# Side-chain swaps in a minibinder against GrpE

The target is protein GrpE from Dethiosulfovibrio.

Target sequence: MEEIKDLHDEEGREVQDEAACEVVGEDPSTDITDLESRIEELEEERDRFKELAARAQADLINYRTRMEREMSRTKELACERSALEMFPVLDNLDRVLQVKDGSDLDTVVEGIRMVRKQFLSALEALGVETVESVGKSFSPQYHEAIGMVEVEDEEQDGIVIDEFQTGYVLAGKVIRPAKVRVGSYKG

Starting binder: MSKKDKKKKKEIKAVLEFMLEFLKSAKEFVKNFAGGVPKAEDVIKMYDLLIKAIEELLKILDS

This is the structural model for those sequences.
């Protein structure tokens, strides 16, 4: 406690204090006993807080250990899933690379278009989707307009006409907007 | 080579270059995030095979 005695001025029912003037009336042995009793109380309180702190620390360590284990397991499952989704992409890439010399450009192009399709499927299985653009209404959330194109049809006003860069969405969040040109009707 | 063939070739190159950049970034993410996990090394090898295959295709396309 603080400095000021809340005194009851007599035994137990009143408080007083300090009464600096009452010094002469007190037995030094009694003062020492009161201080020793107070020290014991404070030591018990300290030990209680030490025990509570140790328990909280142990709980924190146990929680952290469990979270680390769960994170490691999650990382392993994600690695396994990623590999399984990419195997078809690798298989198709190897197939294109096995095309013999002298094959025409159209054969190689179709091979690469198949690889692109497989890669996009793998991305989709991992939660990544492409932004729909050409033929859709322009949306600032999904598209970045890099220019306008004059259109003759009023219904094409505000419609995406061209796509110059593919956009991507992961779990509903736009990672990269598609870069597009937007139709503008002059009327 | 026709104008249509040049456009097809440019389109394919853009696809391959996007895949290459994505795979390189994914490889680095796995190394940084899951380094030390045994299955991460297998995934890194898978990305290396994909990257190598795409780089070979890009060389063929440029020749």
């Amino acid at each position: 406690m603080e400095e000021i005695k809340d005194l009851h001025d007599e035994e137990g029912r009143e408080v007083q204090d300090e009464a600096a003037c009452e010094v002469v009336g007190e037995d030094p042995s009694t003062d020492i006993t009161d201080l020793e009793s107070r020290i014991e109380e404070l030591e018990e309180e300290r030990d209680r807080f030490k025990e509570l702190a140790a328990r909280a620390q142990a709980d924190l360590i146990n929680y952290r250990t469990r979270m680390e284990r769960e994170m490691s397991r999650t990382k392993e499952l994600a690695c396994e899933r990623s590999a399984l989704e990419m195997f078809p992409v690798l298989d198709n890439l190897d197939r294109v690379l096995q095309v013999k010399d002298g094959s025409d450009l159209d054969t190689v192009v179709e091979g690469i278009r198949m690889v692109r399709k497989q890669f996009l499927s793998a991305l989709e299985a991992l939660g990544v989707e492409t932004v729909e653009s050409v033929g859709k209404s322009f949306s600032p959330q999904y598209h970045e307009a890099i220019g306008m194109v004059e259109v003759e049809d009023e219904e094409q006003d505000g419609i995406v006409i061209d796509e110059f860069q593919t956009g991507y969405v992961l779990a509903g969040k736009v990672i990269r907007p598609a870069k597009v040109r937007v139709g503008s009707y002059k009327g | 080579m026709s104008k249509k063939d040049k456009k097809k070739k440019k389109e394919i190159k853009a696809v391959l270059e996007f895949m290459l950049e994505f795979l390189k970034s994914a490889k680095e993410f796995v190394k940084n995030f899951a380094g030390g996990v045994p299955k991460a090394e297998d995934v890194i090898k898978m990305y290396d095979l994909l990257i190598k295959a795409i780089e070979e295709l890009l060389k063929i396309l440029d020749s």

All structures here are computed, so every effect on binding is a prediction rather than a measurement.

## Step 1: M19Q

M19Q is predicted to impair binding relative to the starting design. M19, in binder helix 1, rests against target V115 and F119, while the glutamine variant cannot be placed reliably. A polar amide probably suits this greasy patch poorly. The starting design remains the template, the best design so far and the base for further swaps.

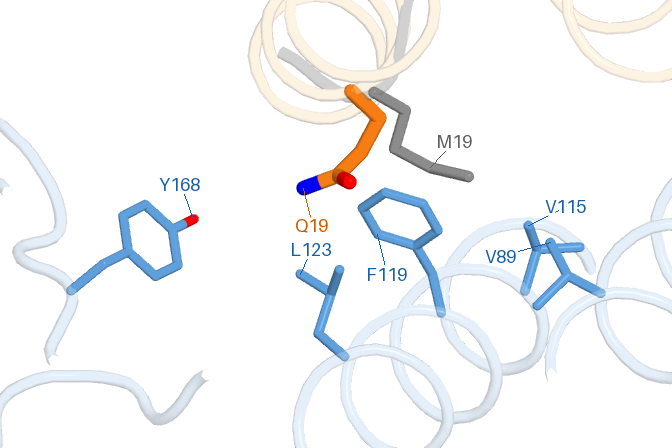
M19Q overlaid on the template's pose near target V115 and F119, with the old side chain gray, the new one orange and target residues blue. In every panel, a dashed line is a polar contact in that particular model; the text goes by what most predictions agree on, which may be fewer bonds.

## Step 2: S25A/M46L

Together, S25A/M46L are predicted to improve binding, and both enter the template. Binder position 25 has no stable contact as serine or alanine. In helix 2, M46 lies against target M86, whereas L46 reaches target A83, F87 and L90. Branched leucine may fit this hydrophobic surface better, though alanine could also help by stabilizing helix 1.

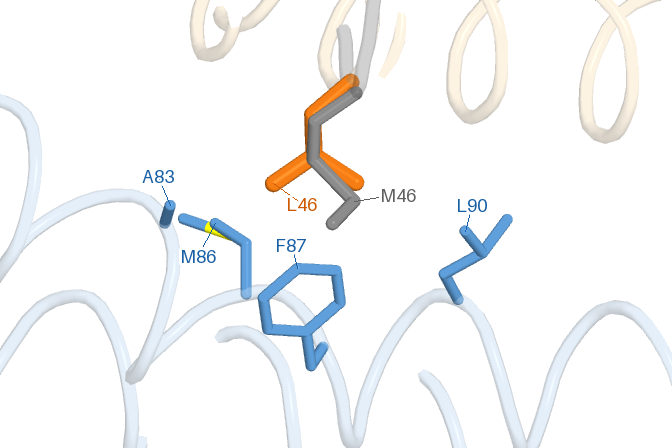
M46L among target A83, M86, F87 and L90.

## Step 3: M19L/L46M

M19L/L46M is predicted to impair binding severely, so the template stays. The swaps disturb both helices, replacing M19 against target V115 and F119 and L46 against target A83, F87 and L90. No dependable bound arrangement emerges. Restoring M46 may undo the previous gain, and leucine may lack the reach needed at 19.

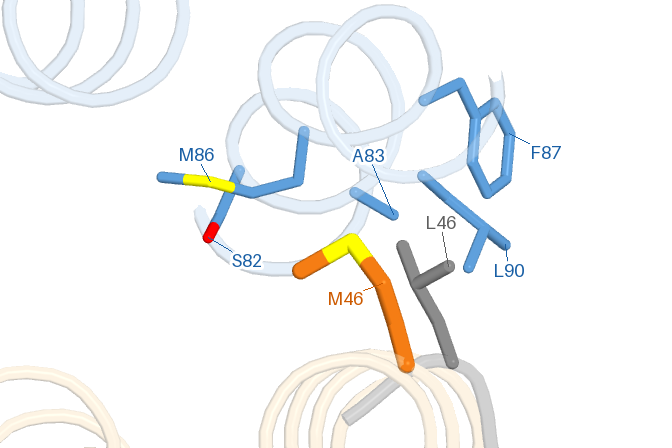
L46M beside target A83, M86, F87 and L90.

## Step 4: F22M/L50I

With F22M/L50I, predicted binding is essentially unchanged, and neither swap is kept. M22 retains the phenylalanine's contacts with target F119 and L123 and adds Y168 and I175. I50 still meets target M86 and L90 but loses V89. Gains along helix 1 might offset a poorer fit on helix 2, or both swaps might matter little.

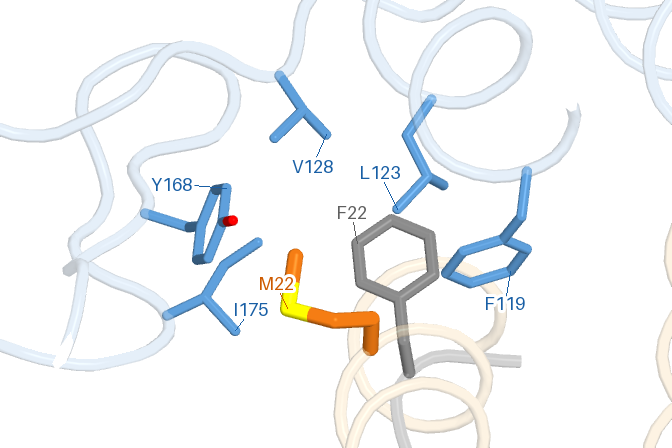
F22M near target F119, L123, Y168 and I175.

## Step 5: F22Y/E56P

The pair F22Y/E56P is predicted to impair binding sharply and is dropped. In the template, F22 sits against target F119 and L123, and E56 against target L97. The variant's placement is uncertain. Tyrosine brings a hydroxyl to a nonpolar patch, while proline interrupts helix 2's backbone hydrogen bonding; either could be responsible.

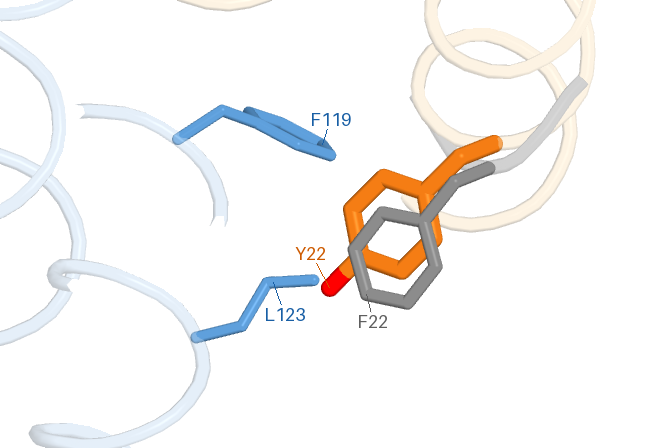
F22Y overlaid on the template's pose beside target F119 and L123.

## Step 6: E11T/A40N

Swapping in E11T/A40N is predicted to impair binding greatly, leaving the template as it is. E11 forms a salt bridge with target R113, while A40 only grazes target C79. The variant has no trustworthy pose. Short, neutral threonine cannot replace that charge pair, a plausible cause, although asparagine may also weaken helix 2.

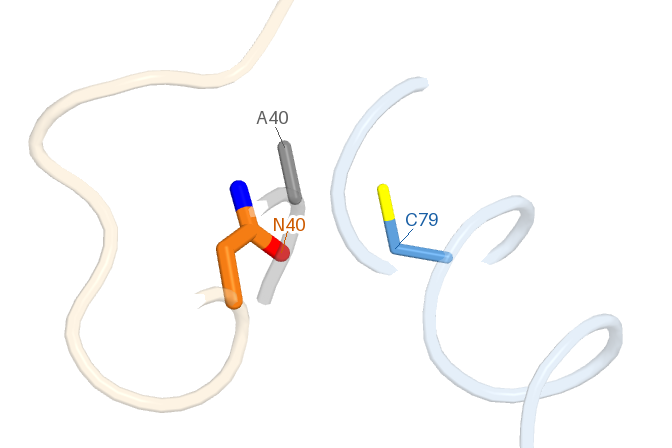
A40N next to target C79.

## Step 7: E11L/L57V

E11L/L57V is predicted to impair binding heavily and is discarded. Leucine removes the charge facing target R113, and valine shortens a helix 2 side chain that meets target V96 and L97. No reliable complex is obtained, so lost charge pairing and lost hydrophobic contact both remain possible explanations.

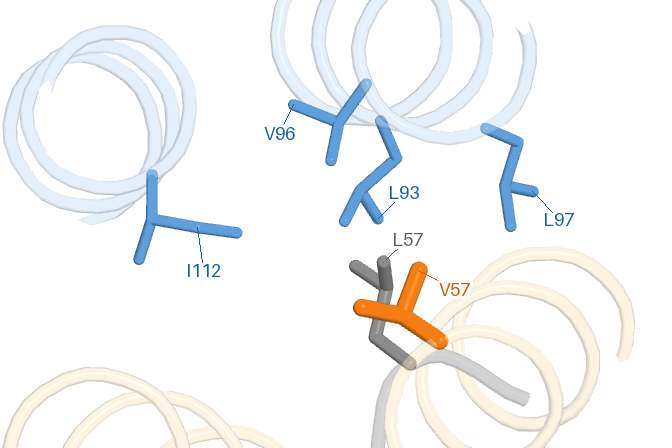
L57V near target L93, V96 and L97.

## Step 8: L23S

On its own, L23S is predicted to improve binding and joins the template. L23 presses against target F119, which serine only brushes. Binder L46 and Y47 gain contact with target M86, while binder A34 loses target K75. Removing bulk from helix 1 may let helix 2 settle more favorably, since the local contact alone does not explain the gain.

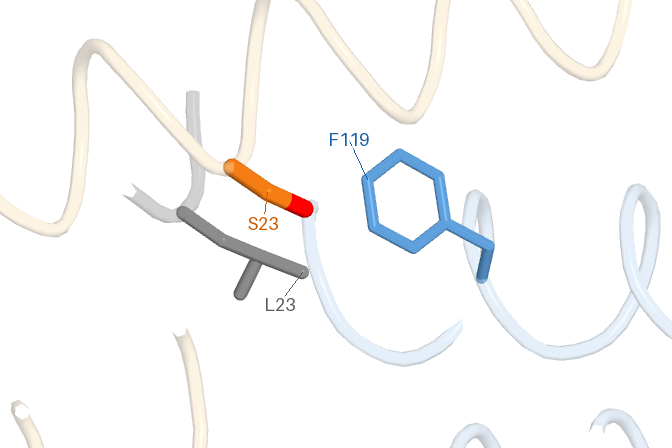
L23S beside target F119.

## Step 9: E21P/P38E

Combining E21P/P38E is predicted to impair binding strongly, so neither carries forward. E21's salt bridge to target R176 disappears, as does P38's faint contact with target E76, and neither replacement finds a steady partner. Binder K39, L46 and L49 also lose target E76, M86 and L90, respectively. Putting proline inside helix 1 and removing it from the start of helix 2 could both distort the binder.

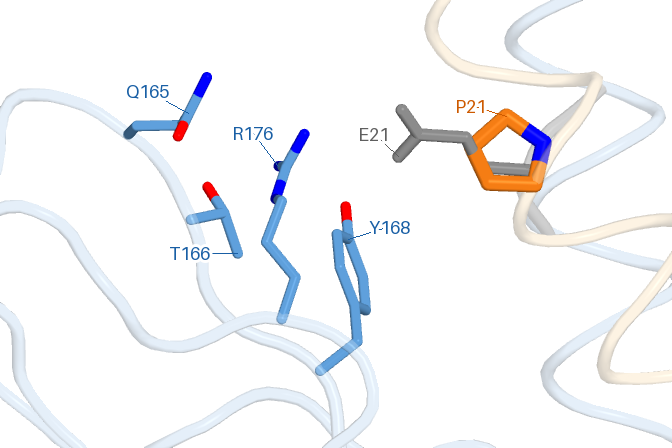
E21P near target Y168 and R176.

## Step 10: F22M/V37L

F22M/V37L is predicted to improve binding and becomes the template. M22 keeps target F119 and L123 while trading V128 for Y168 and I175. In the binder's loop, L37 meets target K75 and E76, as valine does. Binder A25 gains target I175 and binder F29 gains target L170 and A171, although binder I54 loses target L93.

Flexible methionine may ease helix 1 against the target's strands. However, F22M gives no net gain in step 4, so its partner swap or the presence of S23 may matter.

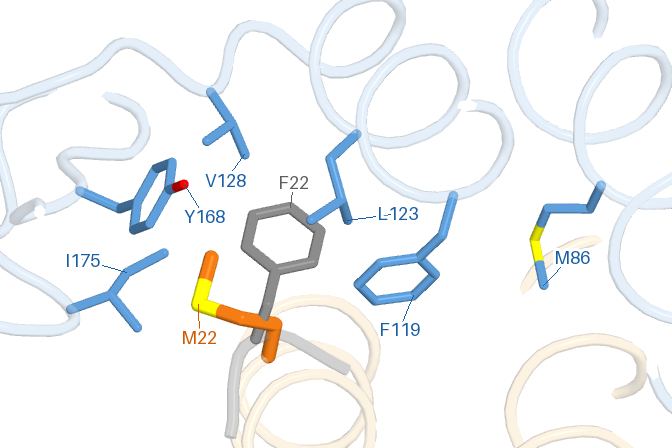
F22M among target F119, L123, V128, Y168 and I175.

## Step 11: D5E/E11D

The swaps D5E/E11D are predicted to impair binding severely and are not kept. Binder position 5 touches target L105 either way. D11, however, loses the salt bridge to target R113, and binder F18 loses target F119. Aspartate has glutamate's charge but is one carbon shorter, suggesting that reach matters at 11.

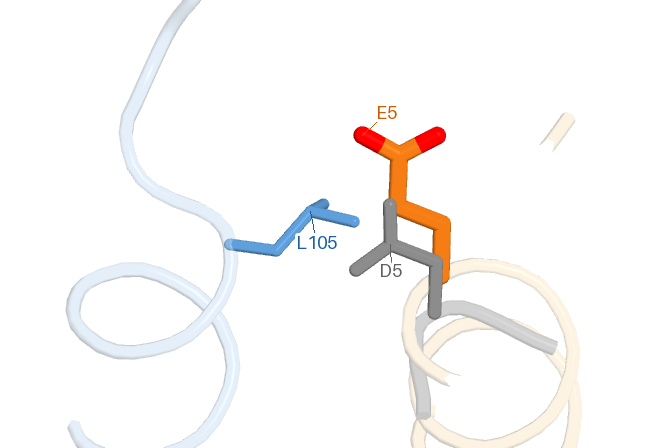
D5E beside target L105.

## Step 12: F18L/E21Q

Introducing F18L/E21Q is predicted to impair binding, and the template holds. F18 spans target F119, L120, Y168 and R176, while the smaller leucine keeps only Y168 and R176. Q21 exchanges the salt bridge with target R176 for a hydrogen bond to the backbone of target I175. That bond apparently cannot make up for the lost ring and charge.

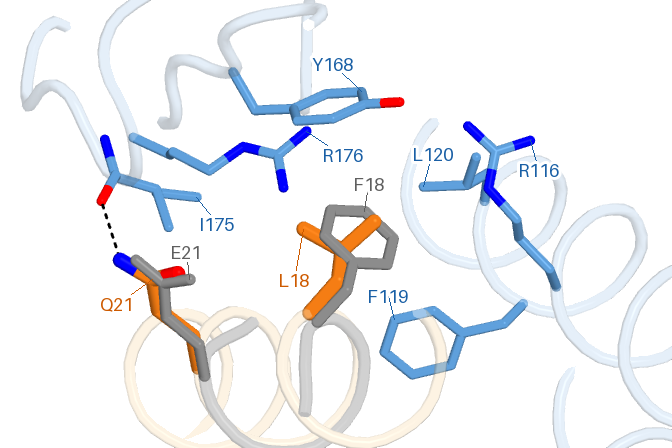
F18L/E21Q near target F119, L120, Y168, I175 and R176.

## Step 13: E11D/F18Y

E11D/F18Y is predicted to impair binding greatly and is set aside. It shortens the acid paired with target R113 and adds a hydroxyl to the ring against target F119, L120, Y168 and R176. The variant cannot be positioned with confidence. E11D is a suspect shared with step 11, but tyrosine may contribute too.

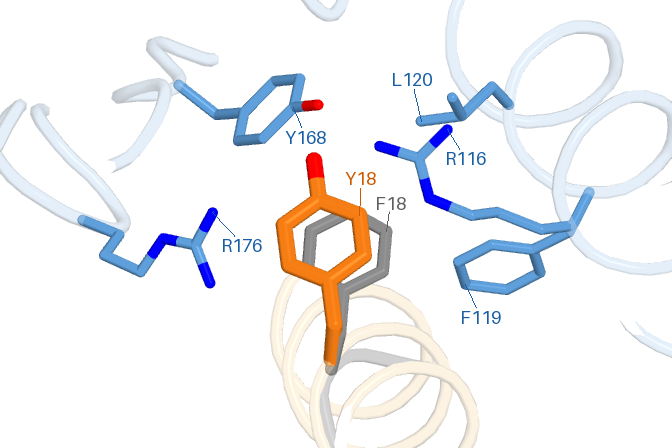
F18Y among target F119, L120, Y168 and R176.

## Step 14: V15I/F29E

Made together, V15I/F29E are predicted to improve binding, giving a new template. The larger I15 keeps target I112 and R116 and adds R113. E29 retains target L170, gives up A171 and forms a salt bridge with target K173. Elsewhere, binder L50 trades target M86 for L93, and binder I12 loses target I112. Fuller packing at 15 and charge pairing at 29 may both help.

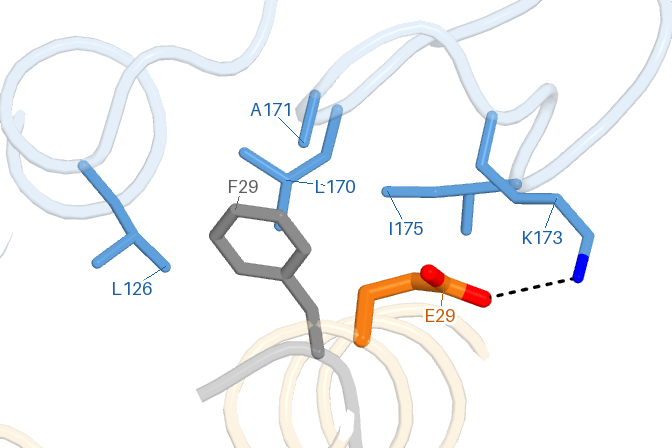
F29E near target L170, A171 and K173.

## Step 15: L50A/E56Q

L50A/E56Q leaves predicted binding about level, so the template is retained. L50 lies against target L90, L93 and F119, whereas alanine only skims M86, L90 and L93. Q56 likewise loosens contact with target L97. Binder M19 gains target L93 and binder Y47 gains target F119, so neighboring side chains may compensate.

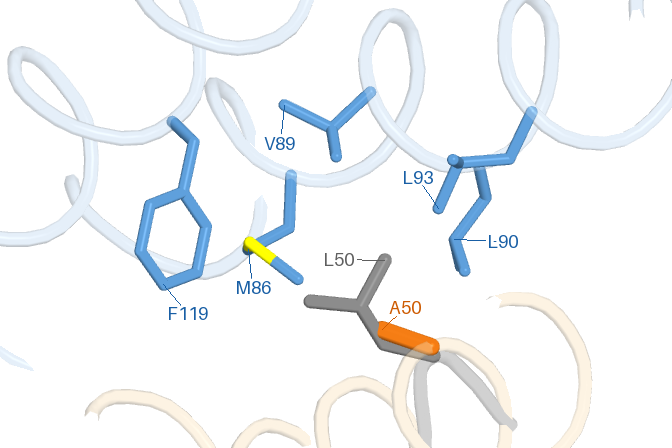
L50A near target M86, L90, L93 and F119.

## The resulting design and what GrpE favors

The best design comes from step 14 and carries V15I/F22M/L23S/S25A/F29E/V37L/M46L. These swaps are predicted to improve binding greatly over the start, with a confidently modeled interface.

Final binder: MSKKDKKKKKEIKAILEFMLEMSKAAKEEVKNFAGGLPKAEDVIKLYDLLIKAIEELLKILDS

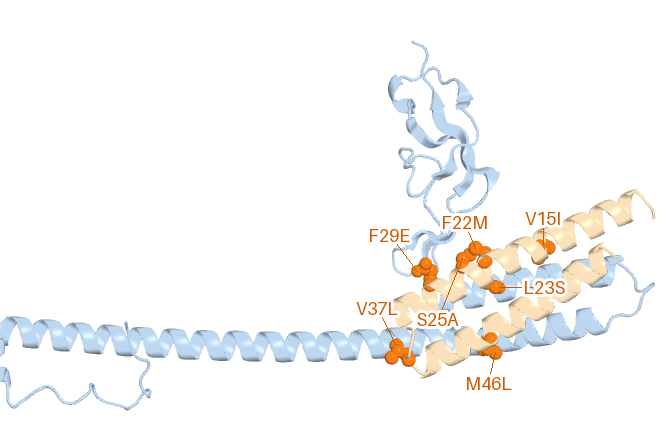
The whole final complex, with the target pale blue, the binder pale orange and side chains that differ from the start as orange spheres.

The predictions favor a hydrophobic center supplied by both binder helices. On helix 1, aromatic F18 and flexible M19 and M22 surround target F119, with M22 extending to the target's strand residues Y168 and I175, while I15 covers target I112 and R116. On helix 2, L46 suits the target's A83, M86 and F87, and binder L49, L50, A53 and L57 continue along target L90, L93 and L97. Loop residue L37 rests by target K75 and E76. Bulk is not needed everywhere: serine beats leucine at binder position 23, and position 50 tolerates alanine alongside E56Q.

Around that center, the models favor long, complementary charged side chains: binder E11 with target R113, binder E29 with target K173, and the untested binder K8 with target D106. Every variant replacing E11 fares far worse, though each includes another swap.

The predictions argue most directly against polar glutamine at binder position 19. From paired swaps, they also caution against shortening or neutralizing E11, trimming F18 or L57, placing tyrosine at 18 or 22, and putting proline inside either helix.